Mutating a minibinder against a Helicobacter pylori OmpA family protein

The target was the proteobacterial sortase system OmpA family protein from Helicobacter pylori, possibly a single domain of it.

Target sequence: MGLLAGPALAIFGALRAAEMEKKLENAKARYEEIRVRFEEAVVMIDQFQAIEKMAMYFTRQITKFDALFFSLSQEAIATMKKHHYDTSLYNQKEKDQLCVTVSTLSSLSAFLKVSIMDEHQKLNEKVQNVLILMRKQINALESGQKSRHYDVAMIQSNQTSLENL

Starting binder: MKIKFTKEALEILGVPEEYIEIALEETKGLDPFAAIQLAFFYAKGEDEEAYKKFKKRILKNKKV

This is the structural model for those sequences.
């Protein structure tokens, strides 16, 4: 493995030279090159810090979504067993819960496909839109869980919007 | 309601790797609720007798 020490050490180590005039101009050019590279690194560090914060926020939202999906899937299993897997026996509320369960599964699958960085190692532009839809879905699911009444149309609309990103 | 499962969705649901492709094929064209139930059967590994009854009913009611 080549260390960056060789070229950087030659630059950092300040040249000791006999011919001062020409070497001074070369040293000035090298300092300017180092300064530009340093500024580029600072910008990159700021971008990675923003990406890190976004990744942490995404992980927290996915964790909430996973917990909601787990609860929904347990209820779905109970409904299926209650009716011995006969779909003609499901009432509208049970059908709504199953629809919401599948929409939540689809949302979770879509969220897990999102790349926080694009191919240029910058924050992916569509991440903000995905987050808006994630929050809308989480709010809709939490409201439905608390009230025992899911707004199926809104949940499906949010999922359709997510799939179109 | 229209349902189209993806490999990723079935993996999240818990369908074993060896059954992913079969589950994708068998859920195509089914009534939405039958498709959901079949996916859960592959993911949860239900009682074999319940599975046989469910499968027989799906085959009778399968859409074009």
């Amino acid at each position: 493995m080549g260390l960056l020490a060789g070229p950087a050490l030659a630059i950092f180590g300040a040249l000791r030279a006999a011919e001062m005039e020409k070497k001074l101009e070369n040293a000035k050019a090298r300092y300017e090159e180092i300064r530009v590279r340093f500024e580029e690194a600072v910008v990159m560090i700021d971008q990675f810090q923003a990406i890190e914060k976004m990744a942490m926020y995404f992980t927290r939202q996915i964790t909430k979504f996973d917990a909601l999906f787990f609860s929904l899937s347990q209820e779905a299993i109970a409904t299926m067993k209650k009716h011995h897997y006969d779909t003609s026996l499901y009432n509208q509320k049970e059908k709504d819960q199953l629809c919401v369960t599948v929409s939540t599964l689809s949302s979770l699958s879509a969220f897990l496909k999102v790349s926080i960085m694009d191919e240029h190692q910058k924050l992916n532009e569509k991440v903000q839109n995905v987050l808006i839809l994630m929050r809308k879905q989480i709010n809709a699911l939490e409201s439905g869980q608390k009230s025992r009444h899911y707004d199926v149309a809104m949940i499906q609309s949010n999922q359709t919007s997510l799939e179109n990103l | 309601m229209k349902i189209k499962f993806t490999k990723e969705a079935l993996e999240i649901l818990g369908v074993p790797e060896e059954y992913i492709e079969i589950a994708l094929e068998e859920t195509k064209g089914l009534d939405p609720f039958a498709a959901i139930q079949l996916a859960f059967f592959y993911a949860k590994g239900e009682d074999e007798e319940a599975y046989k009854k469910f499968k027989k009913r799906i085959l009778k009611n399968k859409k074009v």

All structures and binding outcomes here were predicted by computation, and none was measured in an experiment.

Round 1 tested Q37E+F41L in the binder's third helix. Q37 had touched target M80, Y85, T87 and Y90, hydrogen bonding to Y90 and the Y85 backbone, while F41 lay against Y85. The predicted verdict was stabilizing for binding, and the variant became the working design. E37 kept the bond to Y90 but not the backbone bond, L41 still met Y85, and binder E46 lost its salt bridge to target K81. A carboxylate is a good partner for a tyrosine hydroxyl, but the contacts did not explain the gain.

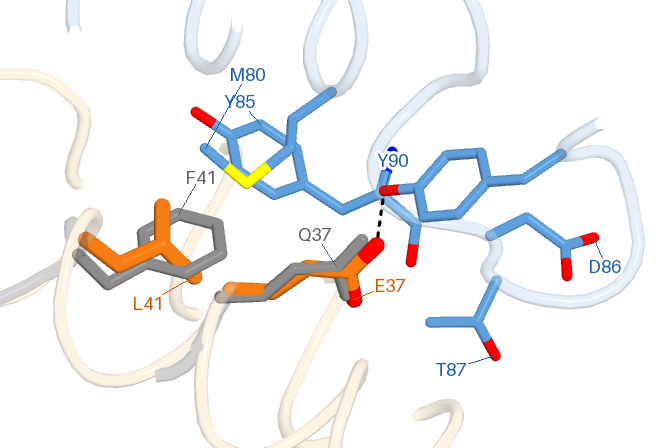
Q37E+F41L beside target M80, Y85, T87 and Y90, with old side chains gray, new ones orange and target residues blue. Only one of the repeated predictions is pictured each time, with dashes for its possible hydrogen bonds; some don't hold up in repeat predictions, and the text doesn't count them.

Round 2 tried F33Y+F40L in the same helix. F33 had rested against target T87, K95, L98 and C99, and F40 against S73, I77 and M80. The sequence containing these mutations was predicted to bind far more loosely. It could not be placed reliably on the target and was dropped. An added hydroxyl may have been hard to bury, or leucine too small to replace a ring.

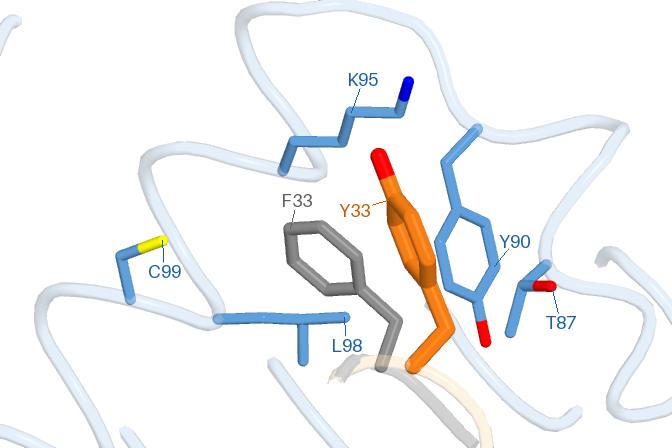
F33Y laid onto the earlier pose, near target T87, K95, L98 and C99.

Round 3 brought E37L+R57K. E37 had hydrogen bonded to target Y90, while R57, in the fourth helix, bonded to the target's Y85 backbone and touched D86. In this variant, predicted recognition of the target was much poorer. No dependable complex emerged. Leucine cannot hydrogen bond through its side chain and lysine is a less versatile donor than arginine, so either polar link may have failed.

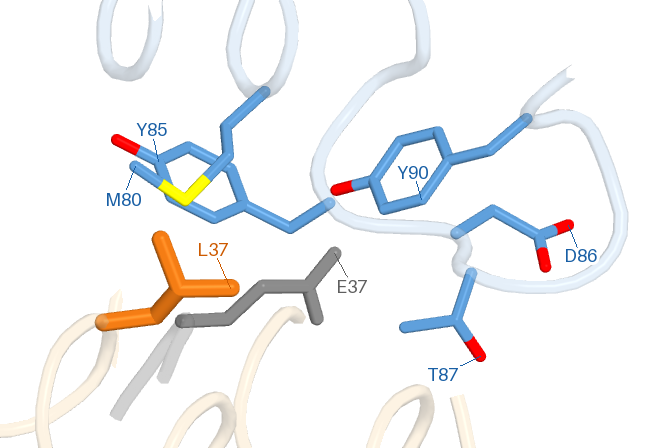
E37L laid onto the earlier pose, near target M80, Y85, T87 and Y90.

Round 4 enlarged two alanines with A34N+A50M. A34 had only grazed target T87, and A50, in the fourth helix, touched Y85. Following these mutations, the binder was expected to bind about as strongly as before, and the working design stayed. N34 formed a hydrogen bond to T87, and M50 maintained the Y85 contact. The new bond may merely have replaced one to water.

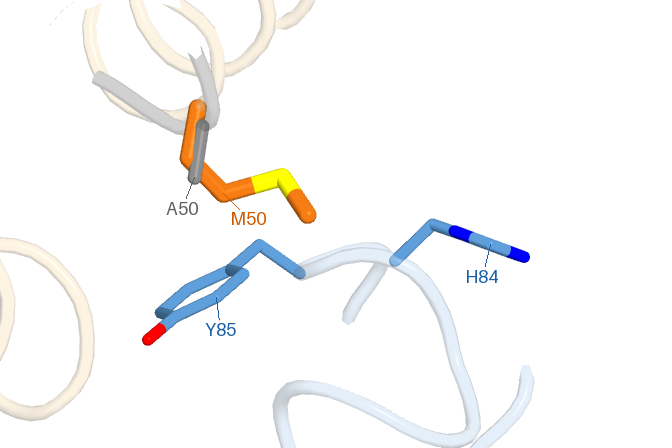
A50M beside target H84 and Y85.

Round 5 tested A9Y+F33T. A9, in the first helix, had touched target L105, and F33 had covered the patch around L98 and C99. With this pair, the modelled hold on the target loosened sharply. The binding arrangement became uncertain. Threonine could hardly fill the space of a phenyl ring, though a bulky tyrosine at 9 might also have interfered.

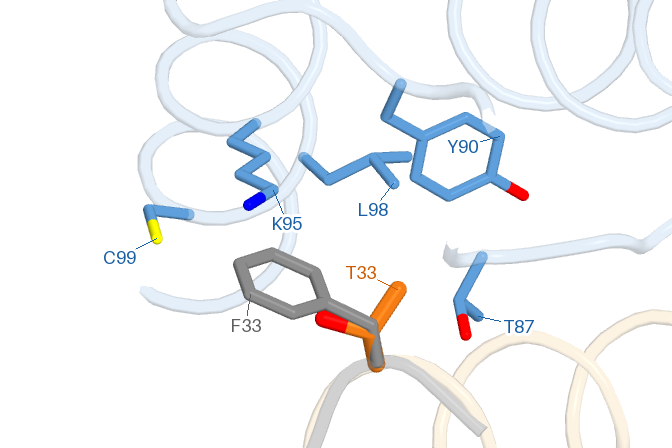
F33T laid onto the earlier pose, near target T87, K95, L98 and C99.

Round 6 combined I12E+I36F. I12, in the first helix, had nestled among target L105, L108, S109 and L112, while I36, in the third, met L98 and V102. The predicted verdict was strongly destabilizing. No trustworthy pose was found. Burying a charge among leucines is costly, and a ring at 36 may have crowded its neighbours.

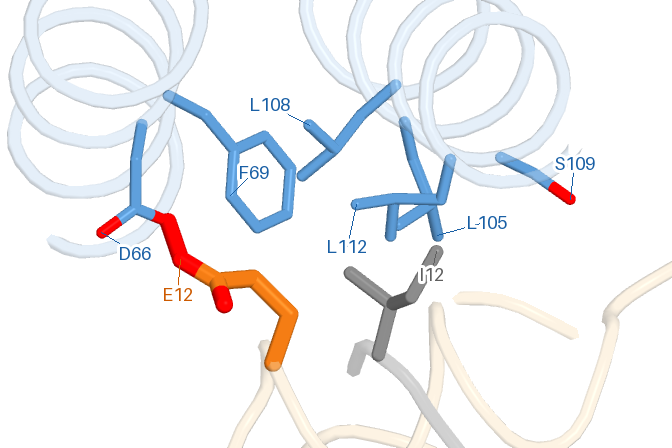
I12E among target F69, L105, L108, S109 and L112.

Round 7 replaced the same two isoleucines, with their largely nonpolar contacts, through I12L+I36Q. This sequence was computed to bind far more loosely. Its position on the target was again unresolved. Glutamine would bring a polar amide against target L98 and V102, although the different branching of leucine at 12 could not be excluded as a cause.

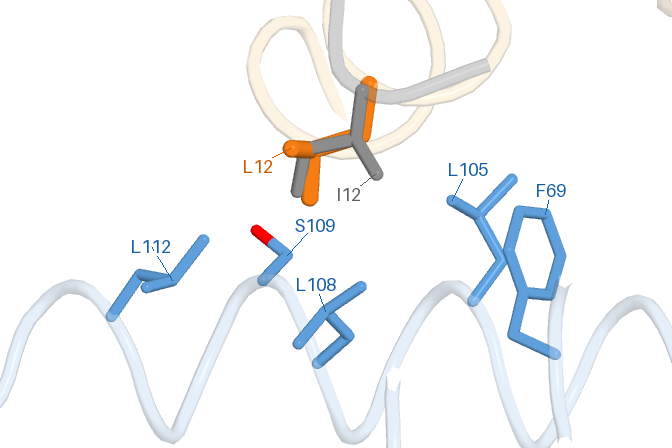
I12L among target F69, L105, L108, S109 and L112.

Round 8 tried A9E+A23V. A9 had touched target L105, whereas A23, in the second helix, had no lasting contact. Predicted recognition of the target was better, and this became the working design. E9 still touched L105 and now hydrogen bonded to target S106, while binder L13 lost its contact with L105. V23 stayed clear of the target. Glutamate's reach to the serine plausibly helped, but an indirect effect of V23 remained possible.

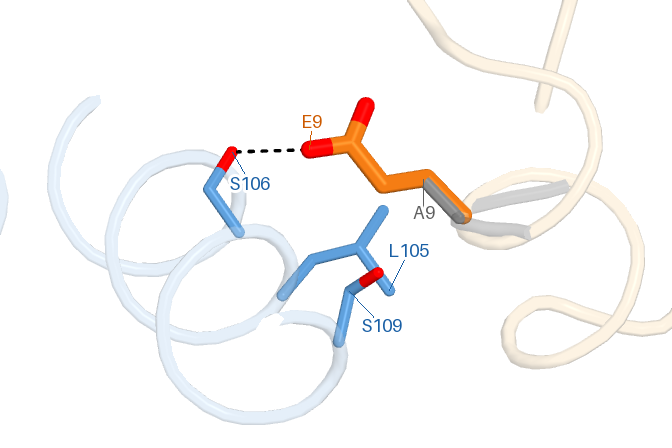
A9E beside target L105, S106 and S109.

Round 9 tested Y19K+E46P, in the second helix and a loop, where neither residue consistently touched the target. Following the change, the binder was predicted to bind about as strongly as before. The new residues also stayed out of the interface, which probably accounted for the tolerance, and neither was retained.

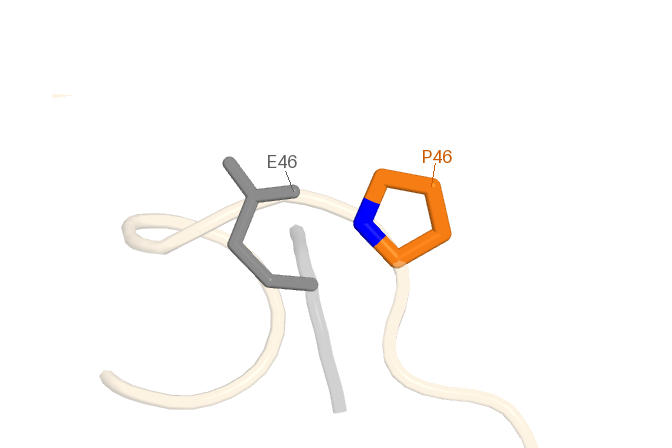
E46P, with the old binder laid onto the new pose and no target residue close enough to draw.

Round 10 paired P32S+E46P. P32, in the third helix, lacked a regular target contact, as did E46. With these mutations, the predicted hold loosened. Neither replacement engaged the target, so contacts offered no explanation. Removing one proline and adding another may have altered the binder's backbone preferences.

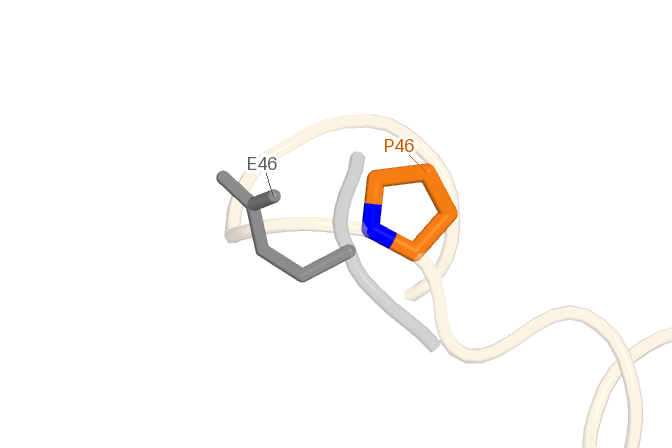
E46P, with no target residue close enough to draw.

Round 11 combined Y19K+P32S, both away from direct contact. The computed verdict was roughly neutral, and the working design stood. K19 and S32 formed no stable target contacts. Since P32S and E46P were each tolerated alongside Y19K, neither alone could be blamed for the previous loss.

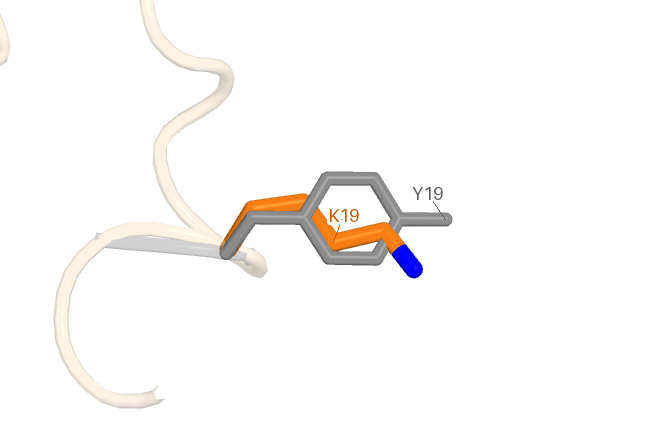
Y19K, with no target residue close enough to draw.

Round 12 introduced E8L+E37D. E8, in the first helix, had leaned on target K113, and E37 had touched M80, Y85 and T87 while bonding to Y90. The sequence was predicted to bind with nearly unchanged tightness and was not adopted. L8 touched target S109 and K113, and binder F40 gained target A76. D37 lost T87 but preserved the Y90 bond, suggesting that a shorter acid could do the same job.

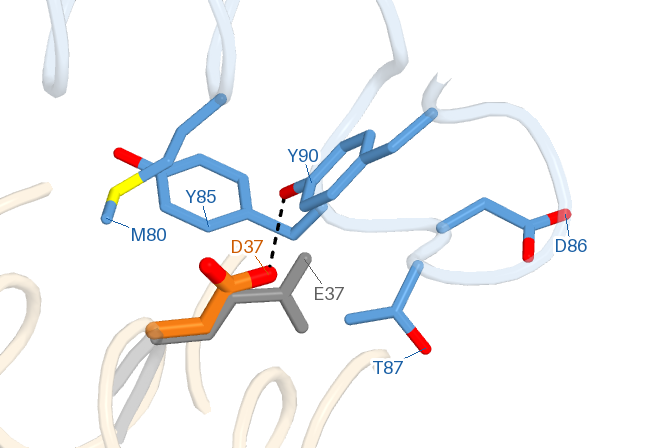
E37D beside target M80, Y85, T87 and Y90.

Round 13 tried E9D+L41E. E9 had touched target L105 and bonded to S106, and L41 had rested on Y85. Modelled recognition was much poorer. D9 bonded to S109 instead, and E41 scarcely reached Y85. Binder K44 also lost target I77, and R57 lost its bond to the Y85 backbone. A charge probably suited the tyrosine ring poorly, though shortening residue 9 may have contributed.

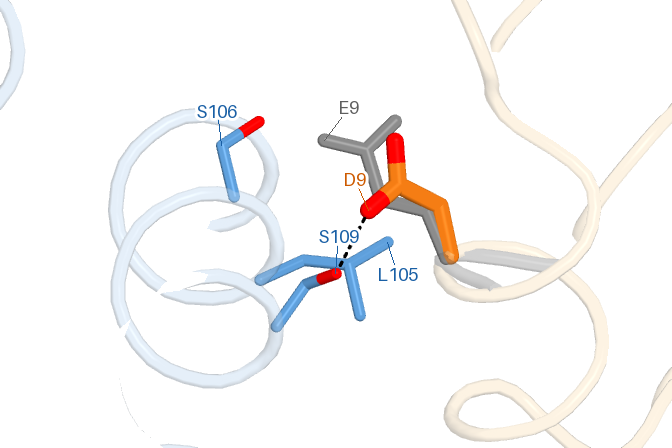
E9D beside target L105, S106 and S109.

Round 14 tested E9D+F40K, changing the partner of target S106 and the ring lying against S73, I77 and M80. Following these mutations, the binder was expected to bind far more weakly. No convincing complex was obtained. Lysine likely fitted badly against isoleucine and methionine, but E9D had now appeared in two large losses and could not be cleared.

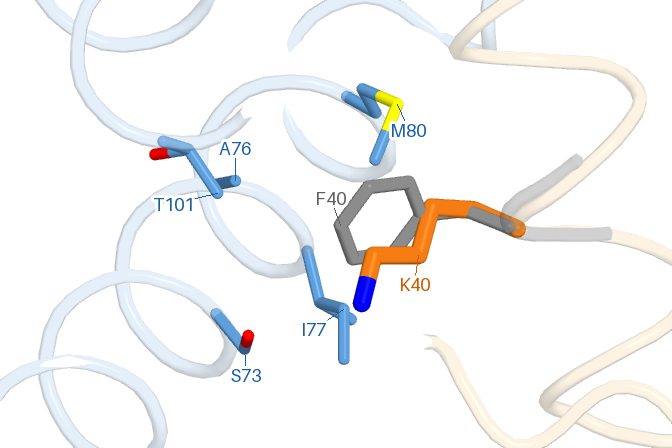
F40K laid onto the earlier pose, near target S73, A76, I77 and M80.

Round 15 made F5M+E8S. F5, in the opening loop, had brushed target L105, and E8 had lain against K113. The predicted hold loosened. M5 only skimmed L105, S8 hardly reached S109 and K113, and binder I3 lost target V102. Binder E9 also came near the like charge of target E163. Since leucine had been tolerated at 8, lost side-chain length seemed a likelier cause than lost charge, with F5M also a candidate.

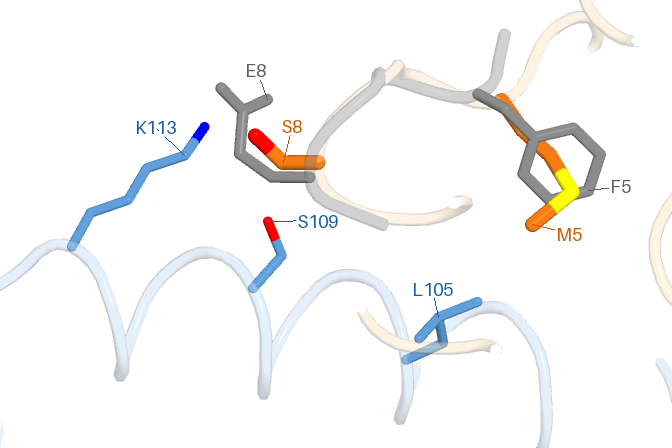
F5M+E8S near target L105, S109 and K113.

Round 16 tried I36K+A50T, where I36 had touched target L98 and V102, and A50 had touched Y85. The predicted verdict was strongly destabilizing. K36 remained against the same nonpolar residues, probably an expensive place for a charge, while T50 lost Y85. Binder L13 and F54 picked up target L105 and H84, respectively, but I3 lost V102, R57 lost its backbone bond, and E9 approached target E163.

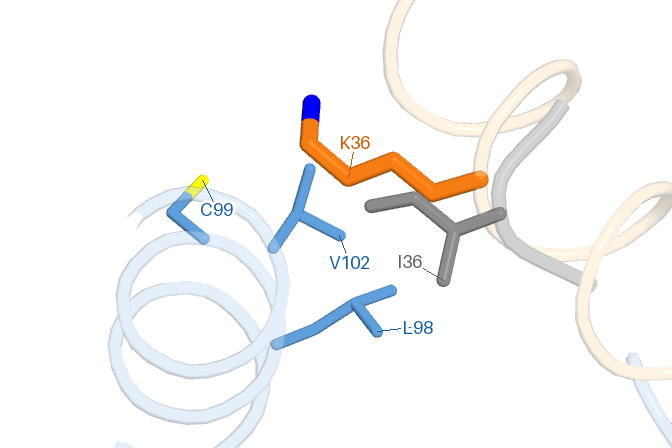
I36K beside target L98, C99 and V102.

Round 17 tested Y19K+A50P. Y19 had been outside the interface, and A50 had touched target Y85. This sequence was predicted to bind more tightly and became the working design. Neither new residue held a target contact, but binder Y51 now met target K81 and Y85, and F5 settled onto L105. Proline may have repositioned the start of the fourth helix, although it was never tested without Y19K.

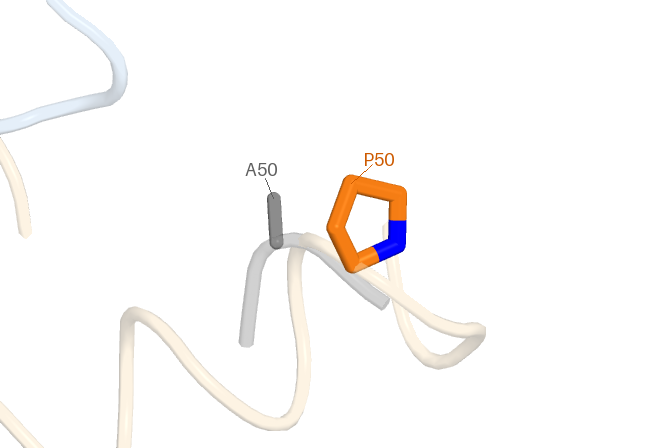
A50P, with the old binder laid onto the new pose and no target residue close enough to draw.

That variant, A9E+Y19K+A23V+Q37E+F41L+A50P, was the best overall. It was predicted to bind far better than the starting binder, with a confidently modelled interface.

Final binder: MKIKFTKEELEILGVPEEKIEIVLEETKGLDPFAAIELAFLYAKGEDEEPYKKFKKRILKNKKV

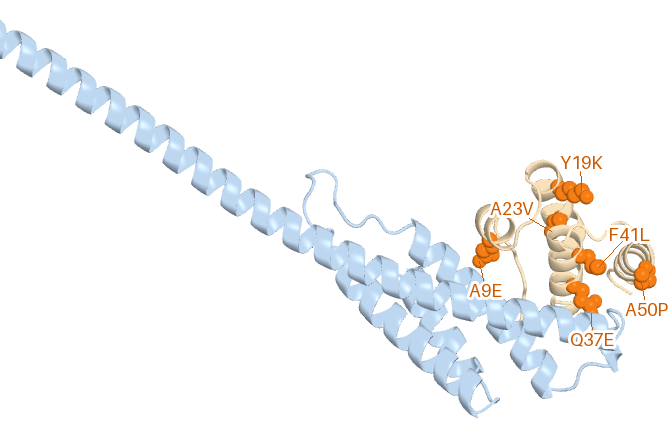
The final complex, with the target pale blue, the binder pale orange and side chains that differ from the start as orange spheres.

The predictions favored a nonpolar core along the target's helices: binder I12 against L105, L108 and L112, I36 against L98 and V102, F33 against L98 and C99, and F40 against I77 and M80. Every variant that altered one of these four binder residues fared far worse, even with mild substitutions, though each carried a second mutation. Around target H84 and Y85, the favored design offered the nonpolar or aromatic side chains of L41, Y51 and F54.

Alongside this core, the predictions favored an acid at binder position 37 for target Y90, glutamate at 9 for S106, and arginine at 57 for the H84 and Y85 backbone. Position 8 accepted glutamate or leucine against target K113, and proline at 50 was favored in company with K19. The changes they argued against were charged or polar groups in the core, a charge at 41, shorter side chains at 8 or 9, and removal of hydrogen bonding at 37.